The surface covered by the binder was a largely helical face of an anti-sigma factor antagonist from Bacillota, together with the loops beside it. Hydrophobic side chains lay there among serines, threonines and charged residues, and a 77-residue minibinder rested two helices against them. All structures and binding effects described here were computed, and none was measured.

Target sequence: MGLEILKKFDKDDNQWVVSPIGEIDIYTSDEFKNMLLQLVEEEGTDITIVGDSLEYIDSTGLGVLISILKKLKESNNTITITNIKPSIKKLLELTSLDKVFIIKE

Starting binder sequence: SESRKQKKIAKKLEDSAFDVYDFIFEFFVEKEINKEEMKIIFQLIYQQFKKAAEKLGNEKLAERLEKILKKYLKKVD

Co-folded model of the target and the binder:
Amino acid sequence: MGLEILKKFDKDDNQWVVSPIGEIDIYTSDEFKNMLLQLVEEEGTDITIVGDSLEYIDSTGLGVLISILKKLKESNNTITITNIKPSIKKLLELTSLDKVFIIKE
Amino acid sequence: SESRKQKKIAKKLEDSAFDVYDFIFEFFVEKEINKEEMKIIFQLIYQQFKKAAEKLGNEKLAERLEKILKKYLKKVD
């Protein structure tokens, strides 16, 4: 319940690696957004979201990812999302956001 | 009536809907996706926002989110 966010900068791939743990919803989305905005301000690079521990994401969380992607596209960077649960992958497919983000296993 | 906290949450949800629809519209226009498919995508996204409003027990918010959807459906036309 709730959200914890692990982050590190991957020097070899020159990107942020972010691991949300728990749920991203209306109650936690501001925390997620503020963290990602700080990373973009610190180093404007690609971001990989590691979904191994992401239990749930709803429309507010998707909105956060979209707003961050808009900023990243200004510098030709993008968001990759890895190892998400089938239910979350289905959500991205139903909304066609799987065409917007890079989705990896 | 909504409390101050509930109004902040409702505003965040509405703002998210606008941001998502705007981005999706521009992204898929660039990709030349057909209009009927885009409308279906908008309706599916709306269902997710509607679920969030229902979890909050805010029927007025659900009505406002539907108005936002209709605005973007017309924009696709």
């Amino acid at each position: 319940m709730g959200l914890e966010i692990l982050k590190k900068f991957d020097k070899d791939d020159n990107q942020w690696v972010v691991s949300p743990i728990g749920e991203i919803d209306i109650y936690t989305s501001d925390e997620f957004k503020n963290m990602l905005l700080q990373l973009v301000e610190e180093e404007g690079t690609d971001i990989t979201i590691v979904g191994d521990s992401l239990e749930y994401i709803d429309s507010t969380g998707l909105g956060v990812l979209i707003s961050i992607l808009k900023k990243l596209k200004e510098s030709n960077n993008t968001i990759t999302i890895t190892n998400i649960k089938p239910s979350i992958k289905k959500l991205l497919e139903l909304t066609s956001l799987d065409k917007v983000f890079i989705i990896k296993e | 009536s909504e409390s101050r906290k509930q109004k902040k949450i409702a505003k965040k949800l509405e703002d998210s809907a606008f941001d998502v629809y705007d981005f999706i519209f521009e992204f898929f226009v660039e990709k030349e996706i057909n209009k009927e498919e885009m409308k279906i995508i908008f309706q599916l996204i709306y269902q997710q926002f509607k679920k969030a409003a229902e979890k909050l027990g805010n029927e007025k918010l659900a009505e406002r989110l539907e108005k936002i959807l209709k605005k973007y459906l017309k924009k696709v036309d």

Each candidate carried one or more swaps in the binder and was compared with the running best, which was initially the starting design.

## Candidate 1

With histidine in place of Phe28 and valine in place of Ile45, the binder was predicted to bind worse. Phe28, in the first helix, had grazed target Ser96 and Lys99, while Ile45, in the second, had rested against target Thr95. Both swaps reduced hydrophobic surface, but the new complex could not be modelled reliably, and neither could be singled out. Both were dropped.

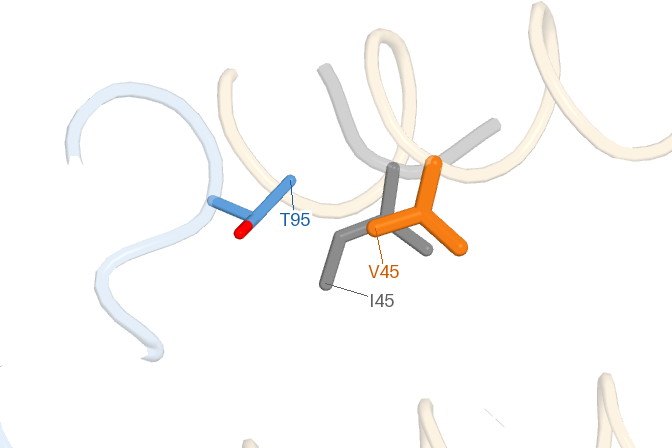
Valine in place of Ile45 beside target Thr95, with the old side chain gray, the new one orange and the target blue. The close-ups each come from a single predicted structure, whose polar contacts are dashed; some don't hold up in repeat predictions, and the text doesn't count them.

## Candidate 2

Glutamate in place of Gln6 left predicted binding about the same. Neither side chain kept a steady contact from this early part of the first helix, so the added charge apparently had no partner. The swap was not kept.

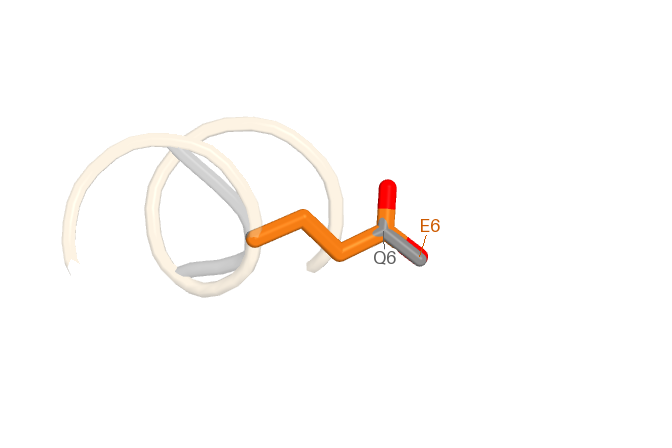
Glutamate in place of Gln6, with no target residue near enough to draw.

## Candidate 3

Serine in place of Asp19 was computed to be neutral. The first-helix aspartate had brushed target Ile66, and serine brushed both Ile66 and Ser67. A small polar group probably offered the isoleucine no more than a charged one had. Asp19 stayed.

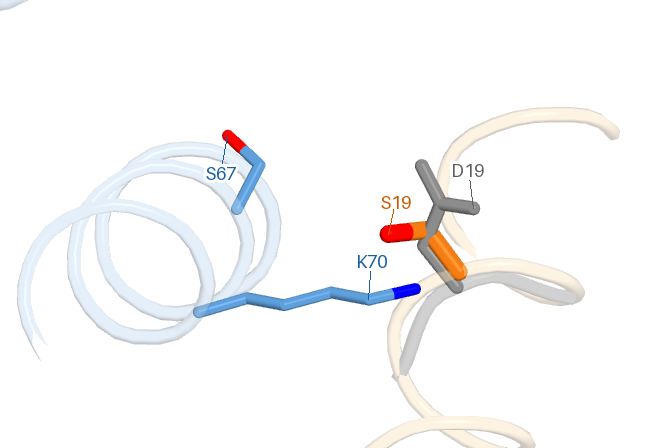
Serine in place of Asp19, near target Ser67 and Lys70.

## Candidate 4

Proline in place of Leu13, with glutamate in place of Asp19, was expected to give a weaker binder. Leu13 had lightly touched target Ile26, Ser59 and Thr60, but no dependable arrangement emerged for the new complex. Proline cannot donate a backbone hydrogen bond and may have disrupted the first helix, although glutamate could also have contributed. The pair was discarded.

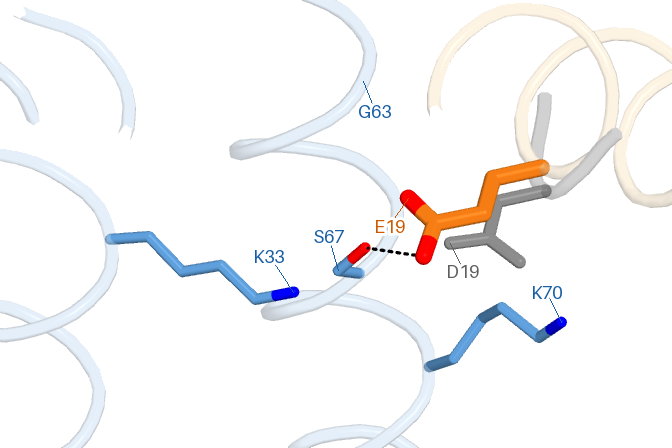
Glutamate in place of Asp19, with target Lys33, Gly63, Ser67 and Lys70.

## Candidate 5

With arginine in place of Lys55, the modelled interaction was essentially unchanged. The second-helix lysine had only skimmed target Tyr56, whereas arginine lay against it and made a hydrogen bond. Such bonds compete with water, which may explain the lack of gain. Lys55 was retained.

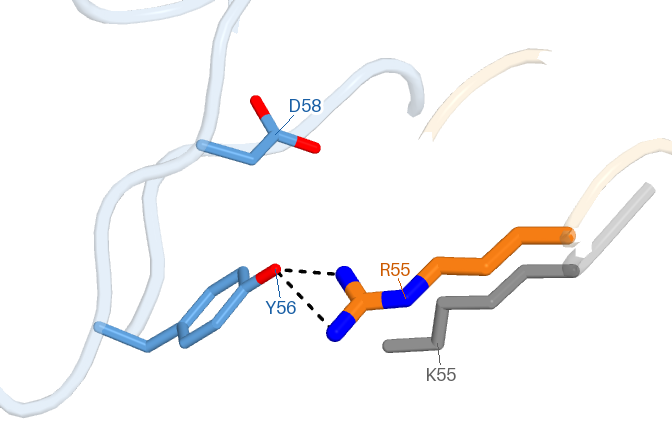
Arginine in place of Lys55, beside target Tyr56 and Asp58.

## Candidate 6

Alanine in place of Lys12 and phenylalanine in place of Glu37 were together computed to be unfavorable. Lys12, in the first helix, had formed a salt bridge with target Asp30, and Glu37, in the second, another with target Lys99. Neither replacement could form a salt bridge, a plausible cause, though the binder's placement became too uncertain to read new contacts. Neither swap was kept.

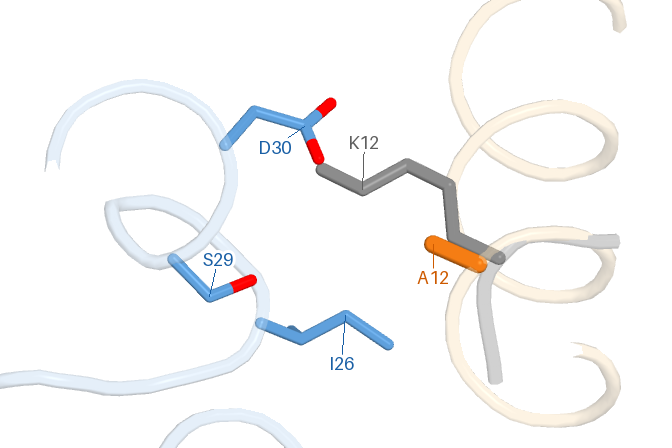
Alanine in place of Lys12, with target Ile26, Ser29 and Asp30.

## Candidate 7

With valine in place of Phe23 and isoleucine in place of Leu44, the binder was predicted to bind about as well as before. From the first helix, Phe23 had spread across target Ile66, Leu69, Lys70, Lys73 and Val100; valine no longer reached Leu69 or Lys73. Isoleucine preserved the second helix's contact with target Leu94. A new salt bridge from binder Asp19 to target Lys70 may have offset the lost surface. The running best stood.

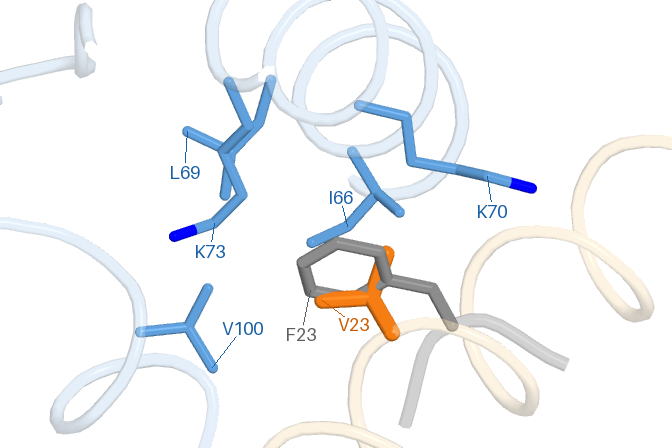
Valine in place of Phe23, among target Ile66, Leu69, Lys70, Lys73 and Val100.

## Candidate 8

Leucine in place of Ile41 made the modelled interaction weaker. Ile41 had sat in the second helix against target Ser96, and the leucine variant found no trustworthy binding position. These side chains differ in branching rather than size, so shape may have mattered, but no contacts were available to confirm it. Ile41 stayed.

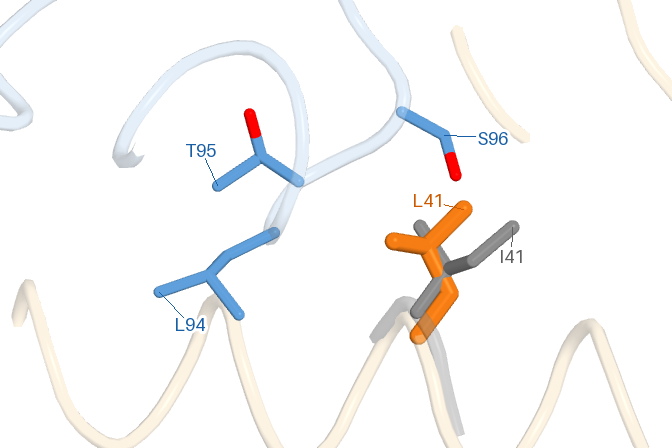
Leucine in place of Ile41, near target Leu94, Thr95 and Ser96.

## Candidate 9

Phenylalanine in place of Leu13, with leucine in place of Val20, had little effect on predicted binding. Both enlarged first-helix side chains firmed up light contacts: Phe13 with target Ile26 and Thr60, and Leu20 with target Ile66. Binder Leu56 also met target Tyr27. The contacts did not explain why this brought no benefit, and the pair was set aside.

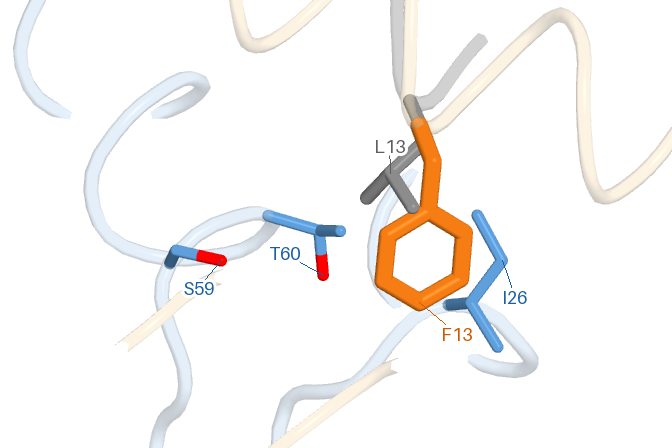
Phenylalanine in place of Leu13, with target Ile26, Ser59 and Thr60.

## Candidate 10

The binder with serine in place of Glu37 was expected to be neither stronger nor weaker. The salt bridge to target Lys99 vanished, and serine found no lasting partner. That bridge therefore seemed dispensable, pointing to the loss of Lys12 or the arrival of phenylalanine as the trouble in candidate 6. The swap was not adopted.

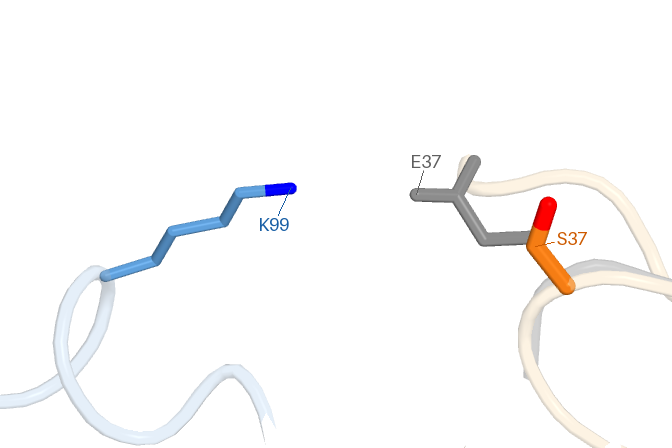
Serine in place of Glu37, near target Lys99.

## Candidate 11

Glutamine in place of Ile41 and tyrosine in place of Phe49, both in the second helix, were computed to be neutral together. Glutamine stayed against target Ser96 and hydrogen-bonded to it and to the backbone of Thr95. Tyrosine met target Ser59 as phenylalanine had. The new bonds may simply have repaid the cost of stripping water from a polar side chain. Neither swap went forward.

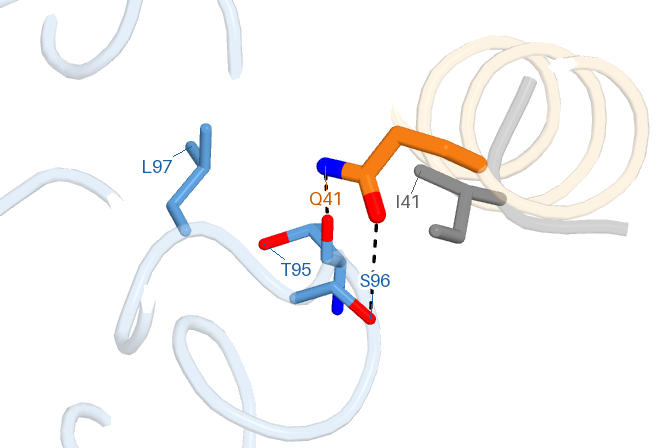
Glutamine in place of Ile41, with target Thr95, Ser96 and Leu97.

## Candidate 12

With valine in place of Asp19 and valine in place of Ala52, the binder was predicted to bind much more tightly. Val19 settled against target Ile66, which aspartate had only brushed. In the second helix, Ala52 had grazed target Ser59, whereas Val52 pressed against Asp58. Binder Ile9 lost touch with target Tyr27, and the bridge from Glu37 to target Lys99 disappeared.

Since serine at position 19 had changed little, any benefit there probably came from covering Ile66 with a hydrophobic group rather than from removing charge. The two valines could not be credited separately, and both entered the new running best.

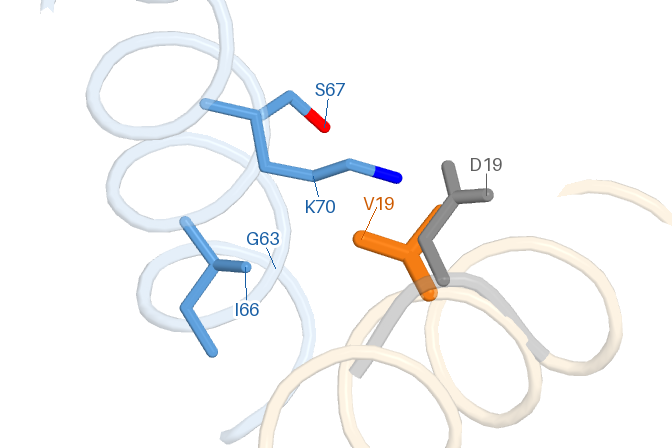
Valine in place of Asp19, with target Gly63, Ile66, Ser67 and Lys70.

## Candidate 13

Phenylalanine in place of Leu44 was expected to make a stronger binder. In the running best, the leucine had hardly reached target Leu94; the ring spanned Leu91, Leu94 and Thr95. It probably covered this hydrophobic patch more fully than leucine or the isoleucine tried earlier could. Binder Ile41 shifted from target Ser96 to Thr95, Val52 gained target Ile26, and Phe28 lost target Lys99. This candidate became the running best.

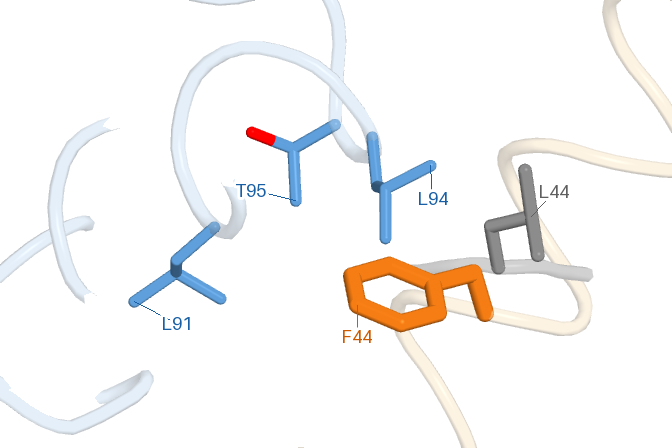
Phenylalanine in place of Leu44, against target Leu91, Leu94 and Thr95.

## Candidate 14

With asparagine in place of Lys12, the binder was predicted to bind more weakly. Lysine had lain along target Ile26 and Asp30, hydrogen-bonding to the backbone of the former and forming a salt bridge with the latter. Asparagine managed only a hydrogen bond to Asp30, and binder Lys55 lost its bond to target Tyr56. Length and positive charge both seemed useful here, consistent with candidate 6. Lys12 was kept.

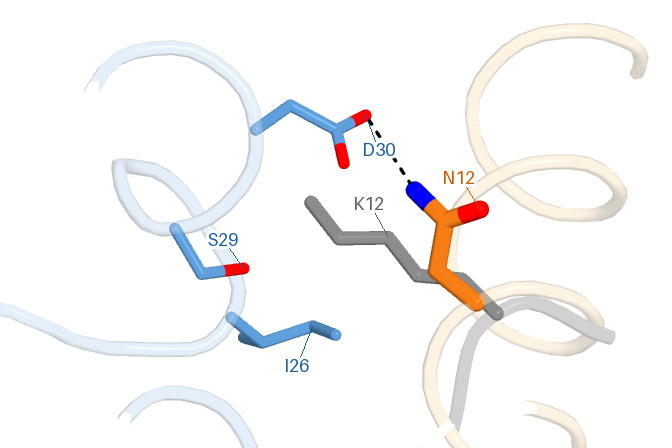
Asparagine in place of Lys12, with target Ile26, Ser29 and Asp30.

## Candidate 15

Phenylalanine in place of Ile9, with arginine in place of Val19, made the modelled interaction much weaker. Phe9, in the first helix, kept target Ile26 and added Tyr27. Arg19 gave up target Ile66 and hydrogen-bonded to Ser67, bringing its positive charge near target Lys33. Binder Leu56 gained target Ile26 while Leu13 lost it, and Lys12 no longer lay against target Asp30. Repulsion and the uncovering of Ile66 were plausible causes, though the arginine was not tested alone. Both swaps were dropped.

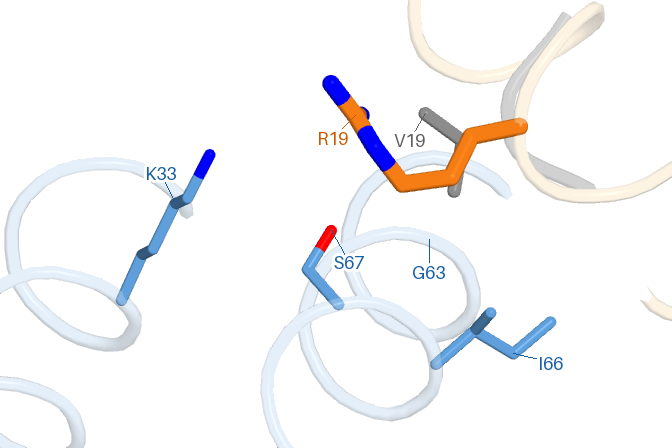
Arginine in place of Val19, with target Lys33, Gly63, Ile66 and Ser67.

## Candidate 16

Arginine in place of Lys8 was computed to make little difference. The swap preserved the charge at a first-helix position where neither residue engaged the target steadily. The running best was unchanged.

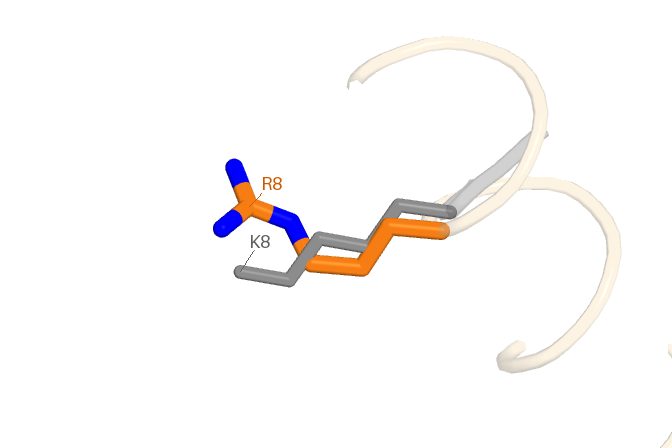
Arginine in place of Lys8, with no target residue close enough to show.

## Candidate 17

The binder with glutamine in place of Ser16 and leucine in place of Val20 was predicted to bind far worse. Ser16, in the first helix, had rested on target Thr60; glutamine instead met Gly63 and hydrogen-bonded to the backbone of Val64. Leu20 left target Ile66 for Leu62 and Gly63, and binder Val52 lost target Asp58. The larger side chains may have crowded the target helix. Leu20 had been tolerated in candidate 9, so suspicion fell on glutamine or the combination. Neither was kept.

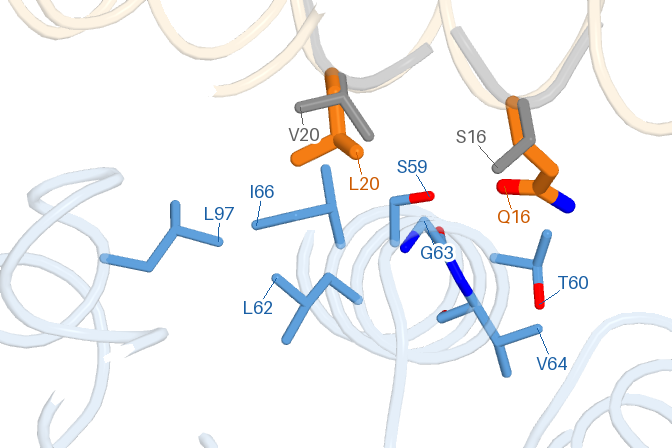
Glutamine in place of Ser16 and leucine in place of Val20, near target Thr60, Leu62, Gly63, Val64 and Ile66.

## Candidate 18

Alanine in place of Leu13 and methionine in place of Phe27 were together computed to be favorable. Ala13 only skimmed target Ile26, which leucine had contacted firmly. Met27, further along the first helix, retained the ring's contacts with target Lys99 and Val100 and added Ser96.

Binder Val19 gained target Gly63, Phe49 gained Thr60, and the backbone of binder Glu32 hydrogen-bonded to target Lys99. Contacts of binder Phe23, Ile24 and Phe28 with target Leu69, Leu97 and Ser96, respectively, were lost. A smaller residue and a more flexible one may have let the helix reseat, but their shares were unresolved. Both were carried forward.

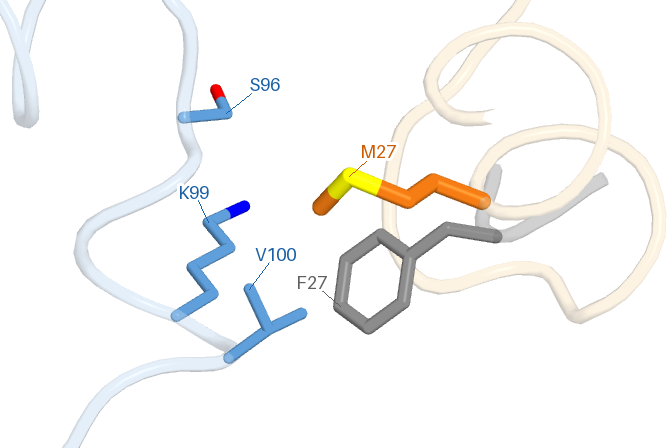
Methionine in place of Phe27, beside target Ser96, Lys99 and Val100.

## What the predictions favored

Candidate 18 was the best overall, carrying Ala13, Val19, Met27, Phe44 and Val52. It was expected to be a much stronger binder than the starting design, and its interface was modelled with confidence.

Final binder sequence: SESRKQKKIAKKAEDSAFVVYDFIFEMFVEKEINKEEMKIIFQFIYQQFKKVAEKLGNEKLAERLEKILKKYLKKVD

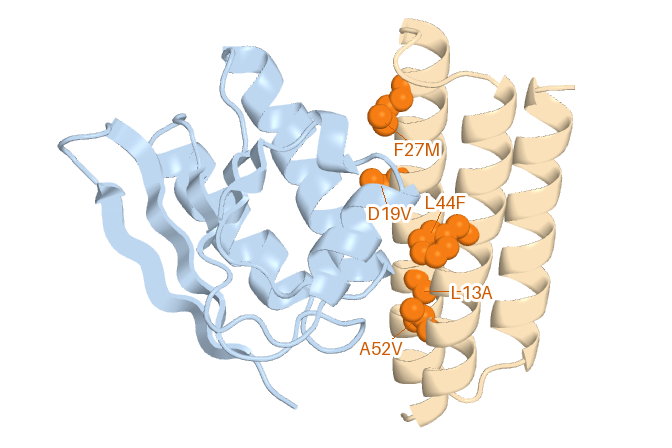
The final complex, with the target pale blue, the binder pale orange and side chains that differ from the start as orange spheres.

The predictions favored hydrophobic cover fitted to each part of the target. Target Ile66 was met by binder Val19, Val20 and Phe23, and the patch of target Leu91, Leu94 and Thr95 suited an aromatic ring at position 44. Binder Ile9, Val52 and Leu56 gathered around target Ile26, while Met27 reached target Ser96, Lys99 and Val100. Evidence for Val19 and Val52, as for Ala13 and Met27, came only in pairs.

Among charged contacts, the best supported was a long, positive side chain at binder position 12, facing target Asp30. The bridge from binder Glu37 appeared optional, and swaps at positions 6, 8 and 55 changed little. The predictions argued against asparagine at 12 and leucine at 41 and, less certainly because other swaps accompanied them, against proline at 13, a positive charge at 19 near target Lys33, and added bulk at 16 and 20 together.